Side-chain replacements in a minibinder against PqqD

The target is pyrroloquinoline quinone biosynthesis protein PqqD from unclassified Elusimicrobiota.

Target sequence: MLRIKRDLAYRRIAEELFIVDAAKSELHELNGPAAVIWEGIASGKNGPGIISDIVSEFEVDEKTARADLAEFTEELLRQGLLTNANS

Starting binder sequence: SLDEEARKYIEEAEELIKDPKLTEEDKVIAVVIAMVFELYLPKQKLSEEDLKEFLRMSKEMIKFIKEGKLEDNLEEYKKFLQFAERLLKIMN

All structures and binding outcomes here are computed predictions about the interface, and none has been checked by experiment.

1. Should I expect I17M and V28F in the binder to boost binding? Yes, a large boost is predicted. In the binder's second helix, V28 touches only target Y10, whereas F28 reaches target A9, Y10, R11, F18 and V20. Binder position 17, in the first helix, makes no steady contact before or after. The aromatic ring's wider coverage probably outweighs the loss of two salt bridges to target R11, although neither replacement is tested alone. This mutant becomes the parent sequence.

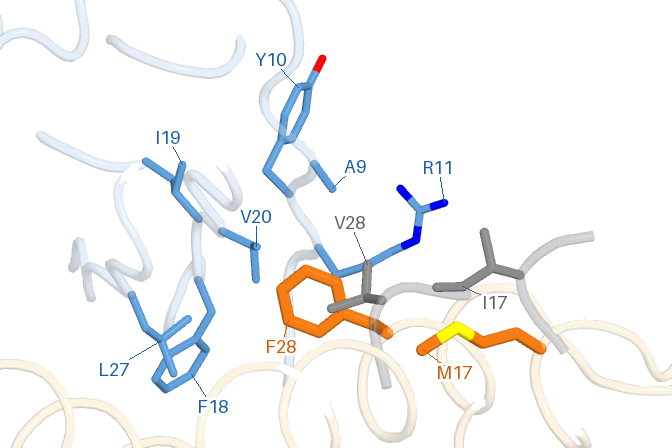
V28F and I17M with target residues including Y10, R11, F18 and V20, showing old side chains in gray, new ones in orange and target residues in blue. Only one of the repeated predictions is pictured each time, with dashes for its possible hydrogen bonds; some don't hold up in repeat predictions, and the text doesn't count them.

2. Are K78M and N92F likely to make the binder stickier toward the target? No, it is predicted to be far less sticky. In the parent sequence, K78 in the fourth helix forms a salt bridge with target E16, and the terminal N92 hydrogen-bonds to the backbone of target K24 and S25. Neither new side chain can make those bonds, but the mutant cannot be placed reliably on the target, so the cause is uncertain. Both replacements are dropped.

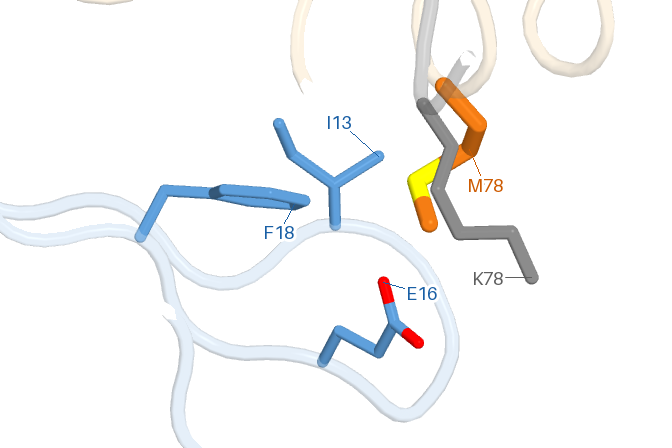
K78M with target I13, E16 and F18.

3. Could L39Q strengthen the binder's hold on the target? No, predicted binding stays about level. L39, in the binder's second helix, rests against target S25. Q39 keeps that contact and adds a hydrogen bond, while binder L88 loses touch with target E26. The new bond seems to bring no net benefit, and the parent sequence stands.

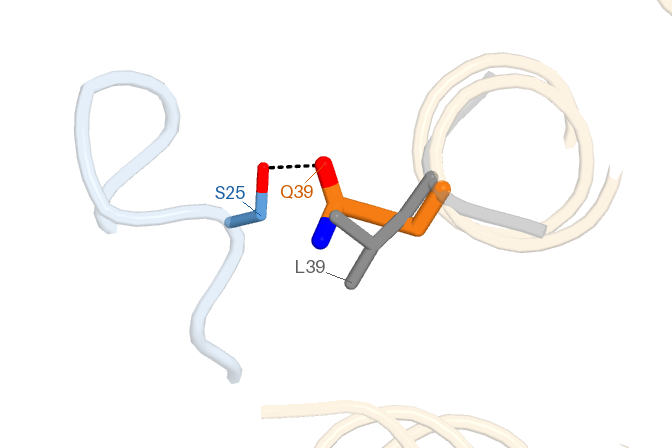
L39Q beside target S25.

4. What happens to affinity when V31L and E85M are introduced into the binder? Predicted affinity rises. In the binder's second helix, L31 settles against target V20, which valine only grazes. In its fourth helix, E85 holds a negative charge near target E29, whereas neutral M85 lies against target L27, H28 and E29. Closer packing, relief of repulsion or both could explain the gain. Both replacements join the parent sequence.

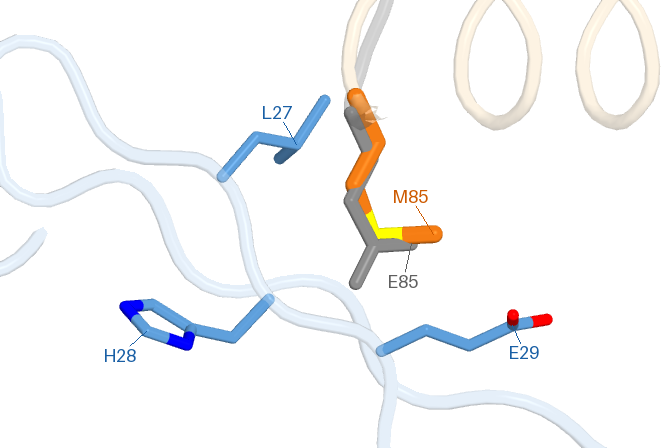
E85M with target L27, H28 and E29.

5. Should I expect Q82I and L88V to boost binding? No, expect a decline. Both sit in the binder's fourth helix. I82 still touches target F18 but cannot make glutamine's hydrogen bond to target E29, and V88 meets target E26 instead of S25. Binder K78, L81 and N92 also lose contacts. The cost cannot be assigned to either replacement, and neither is kept.

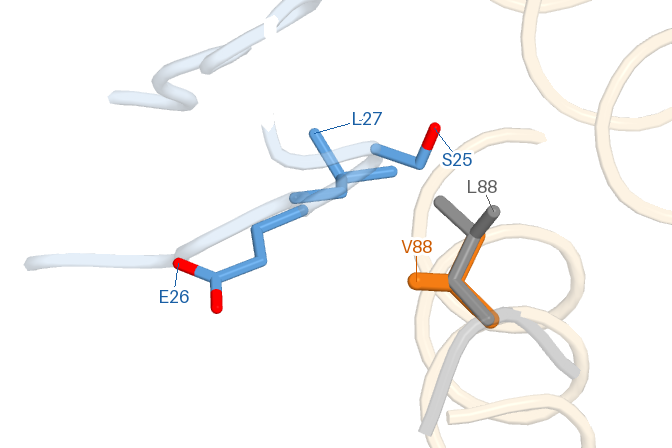
L88V with target S25, E26 and L27.

6. Is N92F alone likely to make the binder stickier? No, it is predicted to be much less sticky. Binder F92 leans on target E26 but gives up asparagine's hydrogen bonds to the backbone of target K24 and S25. Those bonds probably anchor the binder's end, and their loss may also explain much of the result for mutant 2. The parent sequence keeps N92.

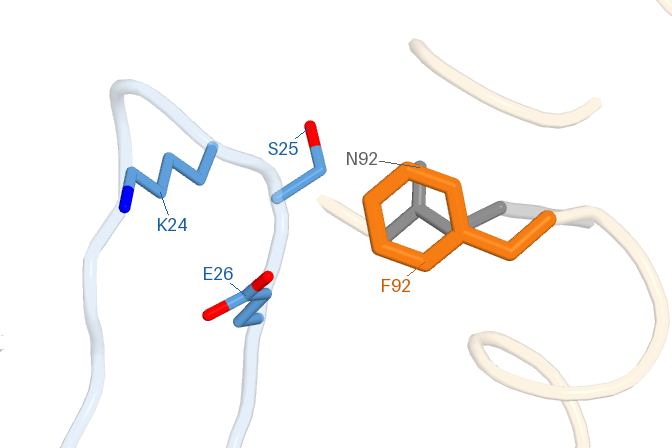
N92F with target K24, S25 and E26.

7. Could F28D and L31F tighten the binder's grip? No, they are predicted to reduce binding. The binder adopts a different pose, in which its D28 forms a salt bridge with target R11 and touches target I13. Binder position 31 leaves target V20 for A9, Y10 and R11. A ring at 31 and a charge at 28 apparently cannot match the previous nonpolar pair, which stays in place.

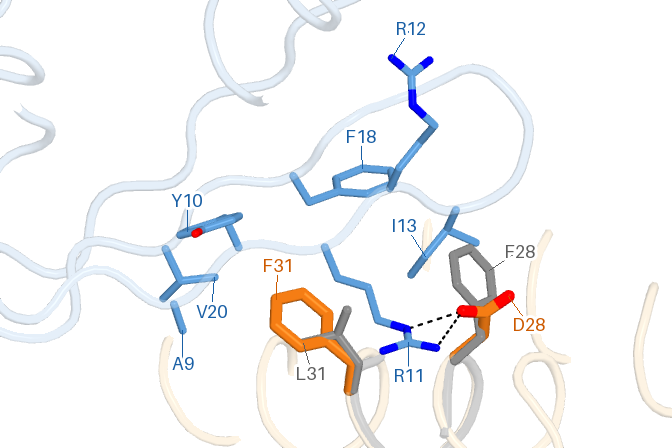
F28D and L31F, with the old binder laid onto the new pose, near target A9, Y10, R11, I13 and V20.

8. What happens to affinity when E25D and L81I are introduced? Predicted affinity holds roughly steady. In the binder's second helix, D25 forms a salt bridge with target R11, which glutamate merely touches. In its fourth helix, I81 keeps leucine's contacts with target F18 and L27 but loses I13. A gain and a loss may cancel, or both may be negligible. The parent sequence is unchanged.

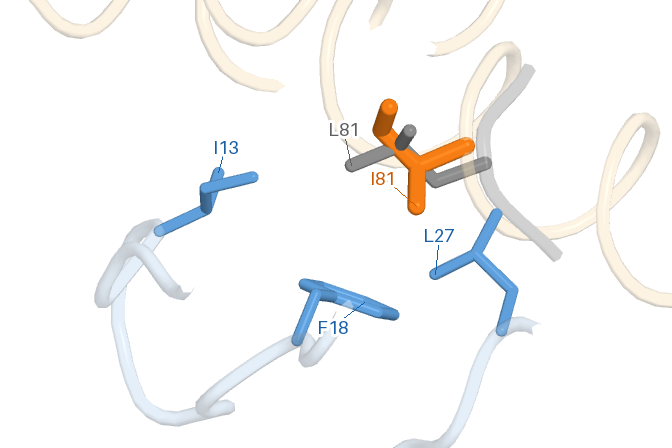
L81I with target I13, F18 and L27.

9. Should I expect M35V to boost binding? No, expect essentially no change. M35, in the binder's second helix, contacts target V20 and S25, while V35 contacts target A22 and S25. Binder L88 also picks up target E26. The site seems to tolerate a smaller nonpolar side chain that still reaches the target, but the parent sequence retains methionine.

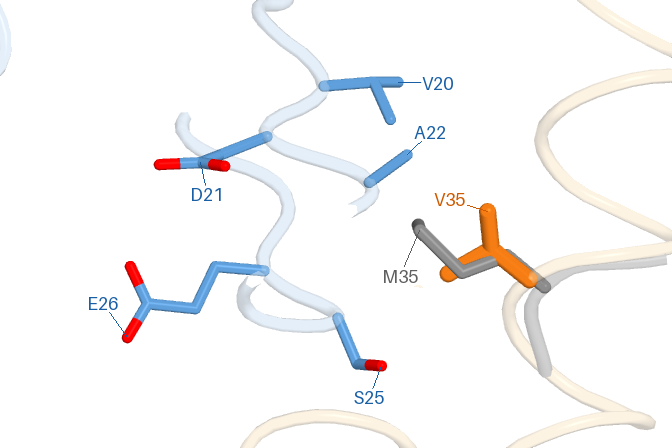
M35V with target V20, A22 and S25.

10. Are M35A and M85E likely to make the binder stickier? No, it is expected to be less sticky. Binder A35 has no lasting contact where methionine reaches target V20 and S25, and binder E85 puts a negative charge back beside target E29. Lost packing and renewed repulsion are both plausible causes, and neither replacement is carried forward.

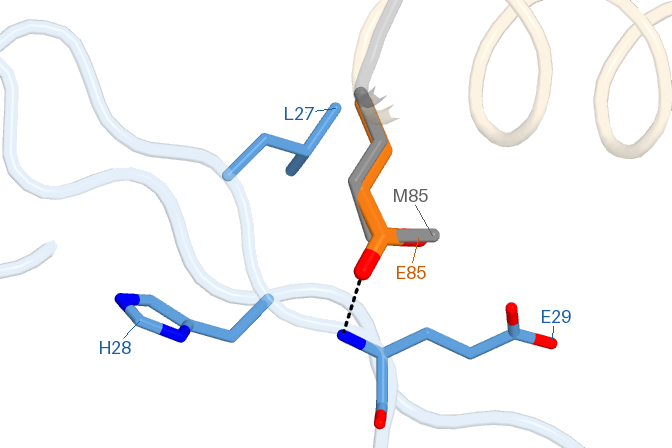
M85E with target L27, H28 and E29.

11. Could A30V and L39R strengthen the binder's hold? No, weaker binding is predicted. Binder position 30, in the second helix, has no steady target contact with either side chain. Binder R39 still touches target S25 and adds a hydrogen bond to the backbone of target K24, but binder N92 loses its bonds to both. Arginine may displace that anchor, though an effect of V30 within the binder cannot be excluded. Both are discarded.

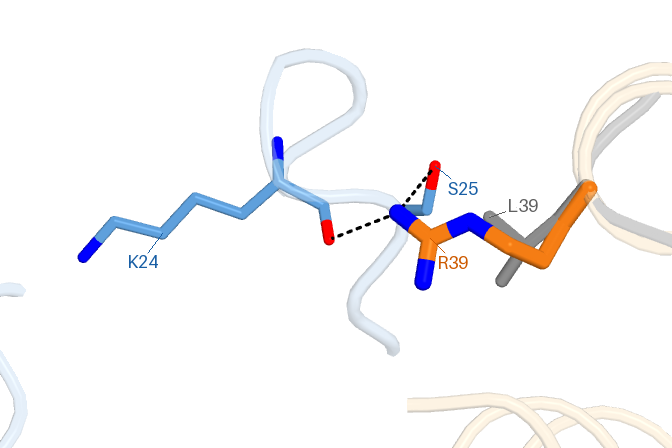
L39R with target K24 and S25.

12. What happens to affinity when E25D is introduced alone? Predicted affinity rises. Simple contact with target R11 becomes a salt bridge, presumably because the shorter side chain positions its carboxylate better. Since mutant 8 makes the same replacement in the same parent sequence without a gain, L81I probably offsets the benefit there. E25D joins the parent sequence.

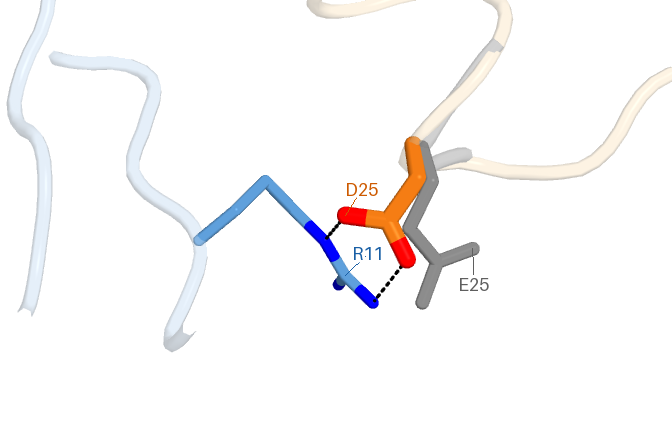
E25D beside target R11.

13. Should I expect A84W to boost binding? No, expect a steep decline. A84, in the binder's fourth helix, just brushes target L27, and W84 makes no steady target contact despite its size. Binder F28 gains a contact with target I13. These changes do not explain so large a drop, though the bulky ring might disturb how the helices sit. Alanine stays.

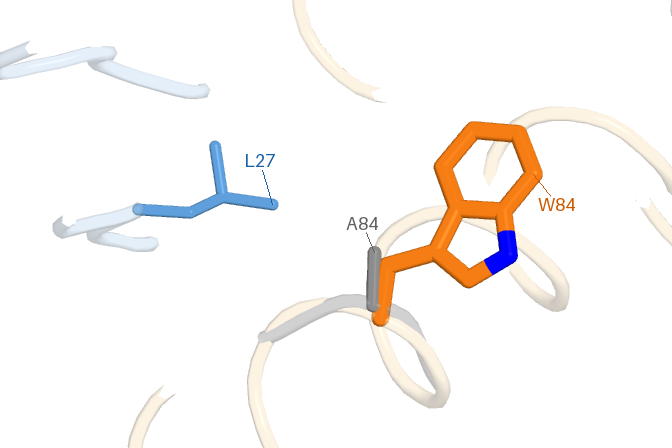
A84W with target L27.

14. Is Q82K likely to make the binder stickier? No, predicted stickiness is about unchanged. Binder K82 trades glutamine's hydrogen bond to target E29 for salt bridges with target E16 and E29, and still touches target F18. Binder K78 shifts from target F18 to I13. The salt bridges may barely repay the cost of drawing charges away from water. The parent sequence keeps Q82.

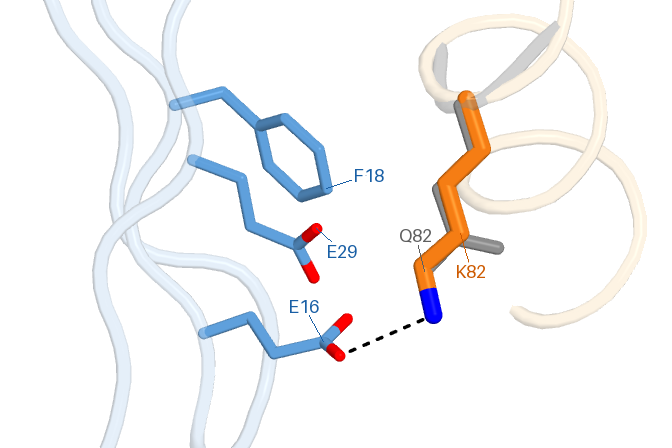
Q82K with target E16, F18 and E29.

15. Could D25Y and M85W tighten the binder's grip? No, they are predicted to reduce binding sharply. Binder Y25 lies against target R11 and I13 and hydrogen-bonds to the backbone of target R12, but the salt bridge is gone. Binder W85 touches target L27 and bonds to its backbone, while losing target H28 and E29. The new bonds apparently fail to cover the combined losses, and neither replacement is kept.

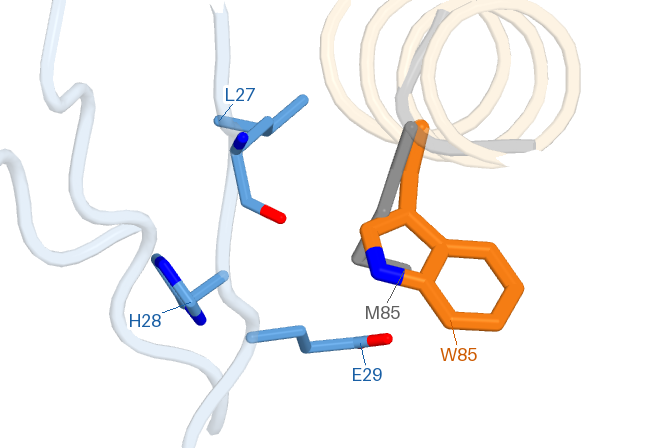
M85W with target L27, H28 and E29.

16. What happens to affinity when F28M and N92D are introduced? Predicted affinity falls. Binder M28 preserves most of the ring's contacts but misses target R11. Binder D92, lacking asparagine's amide hydrogen-bond donor, no longer holds the backbone of target K24 and S25. Binder L39 and L81 lose contacts too. Either replacement could be responsible, and the parent sequence stands.

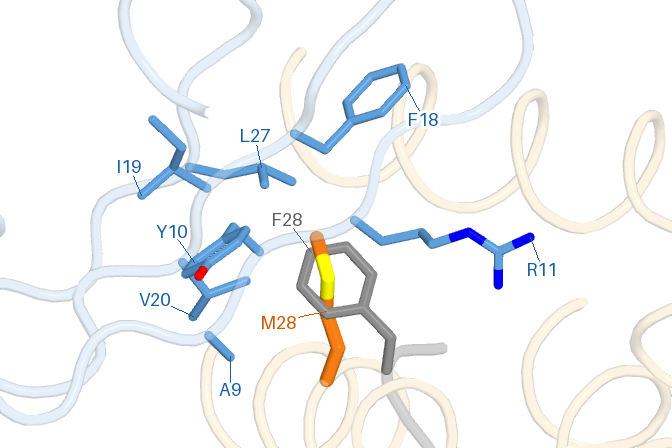
F28M with target A9, Y10, R11, F18 and V20.

17. Should I expect M35Y and M85D to boost binding? No, expect a large decline. In the parent sequence, M35 fits against target V20, A22 and S25, and M85 against target L27, H28 and E29. Tyrosine may crowd the first site and aspartate may repel target E29, but the mutant has no trustworthy modelled pose in which to check either idea. Both are dropped.

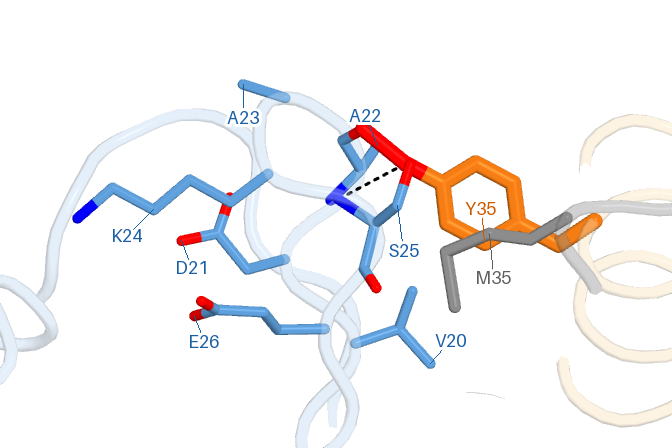
M35Y with the target stretch from V20 to E26.

18. Are Q82W and M85R likely to make the binder stickier? No, it is predicted to be about as sticky as before. Binder W82 preserves the contact with target F18 and the hydrogen bond to target E29. Binder R85 spans target L27, H28 and E29 as methionine does, adding a bond to the backbone of L27. Keeping these interactions may be why the pair is tolerated. The parent sequence is unchanged.

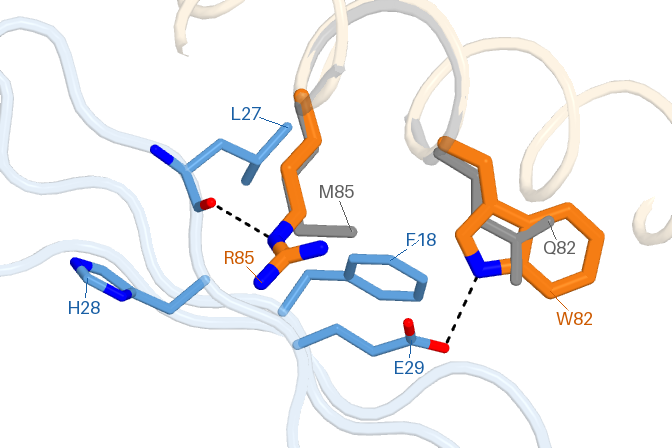
M85R and Q82W with target F18, L27, H28 and E29.

The best design overall is mutant 12, which carries I17M, E25D, V28F, V31L and E85M. It is predicted to bind far better than the starting sequence, and its interface is modelled with confidence.

Final binder sequence: SLDEEARKYIEEAEELMKDPKLTEDDKFIALVIAMVFELYLPKQKLSEEDLKEFLRMSKEMIKFIKEGKLEDNLEEYKKFLQFAMRLLKIMN

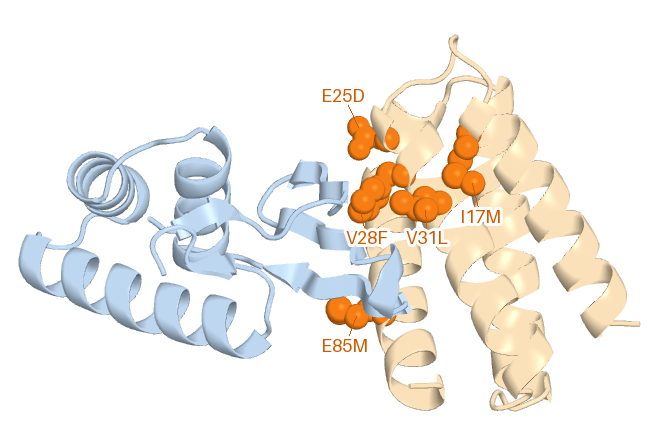
The whole final complex, with the target in pale blue, the binder in pale orange and side chains that differ from the start as orange spheres.

The predictions favor a binder whose second and fourth helices cover the target's strands with nonpolar side chains, supported by a few well-placed polar ones. On the second helix, that means aromatic F28 across target A9, Y10, R11, F18 and V20, leucine at 31 against target V20, methionine or valine at 35, and the short acid D25 paired with target R11.

On the fourth helix, they favor L81 against target F18 and L27, and a long, nonacidic side chain such as methionine at 85. Binder position 82 accepts several side chains that touch target F18 and bond to target E29. Binder K78 pairs with target E16, though its separate contribution is untested. At the binder's end, asparagine at 92 is preferred for holding the backbone of target K24 and S25.

The predictions argue most directly against tryptophan at binder position 84 and phenylalanine at 92. Paired replacements also suggest avoiding an acid at 28, 85 or 92, alanine or tyrosine at 35, arginine at 39, and the combination of large aromatics at 25 and 85.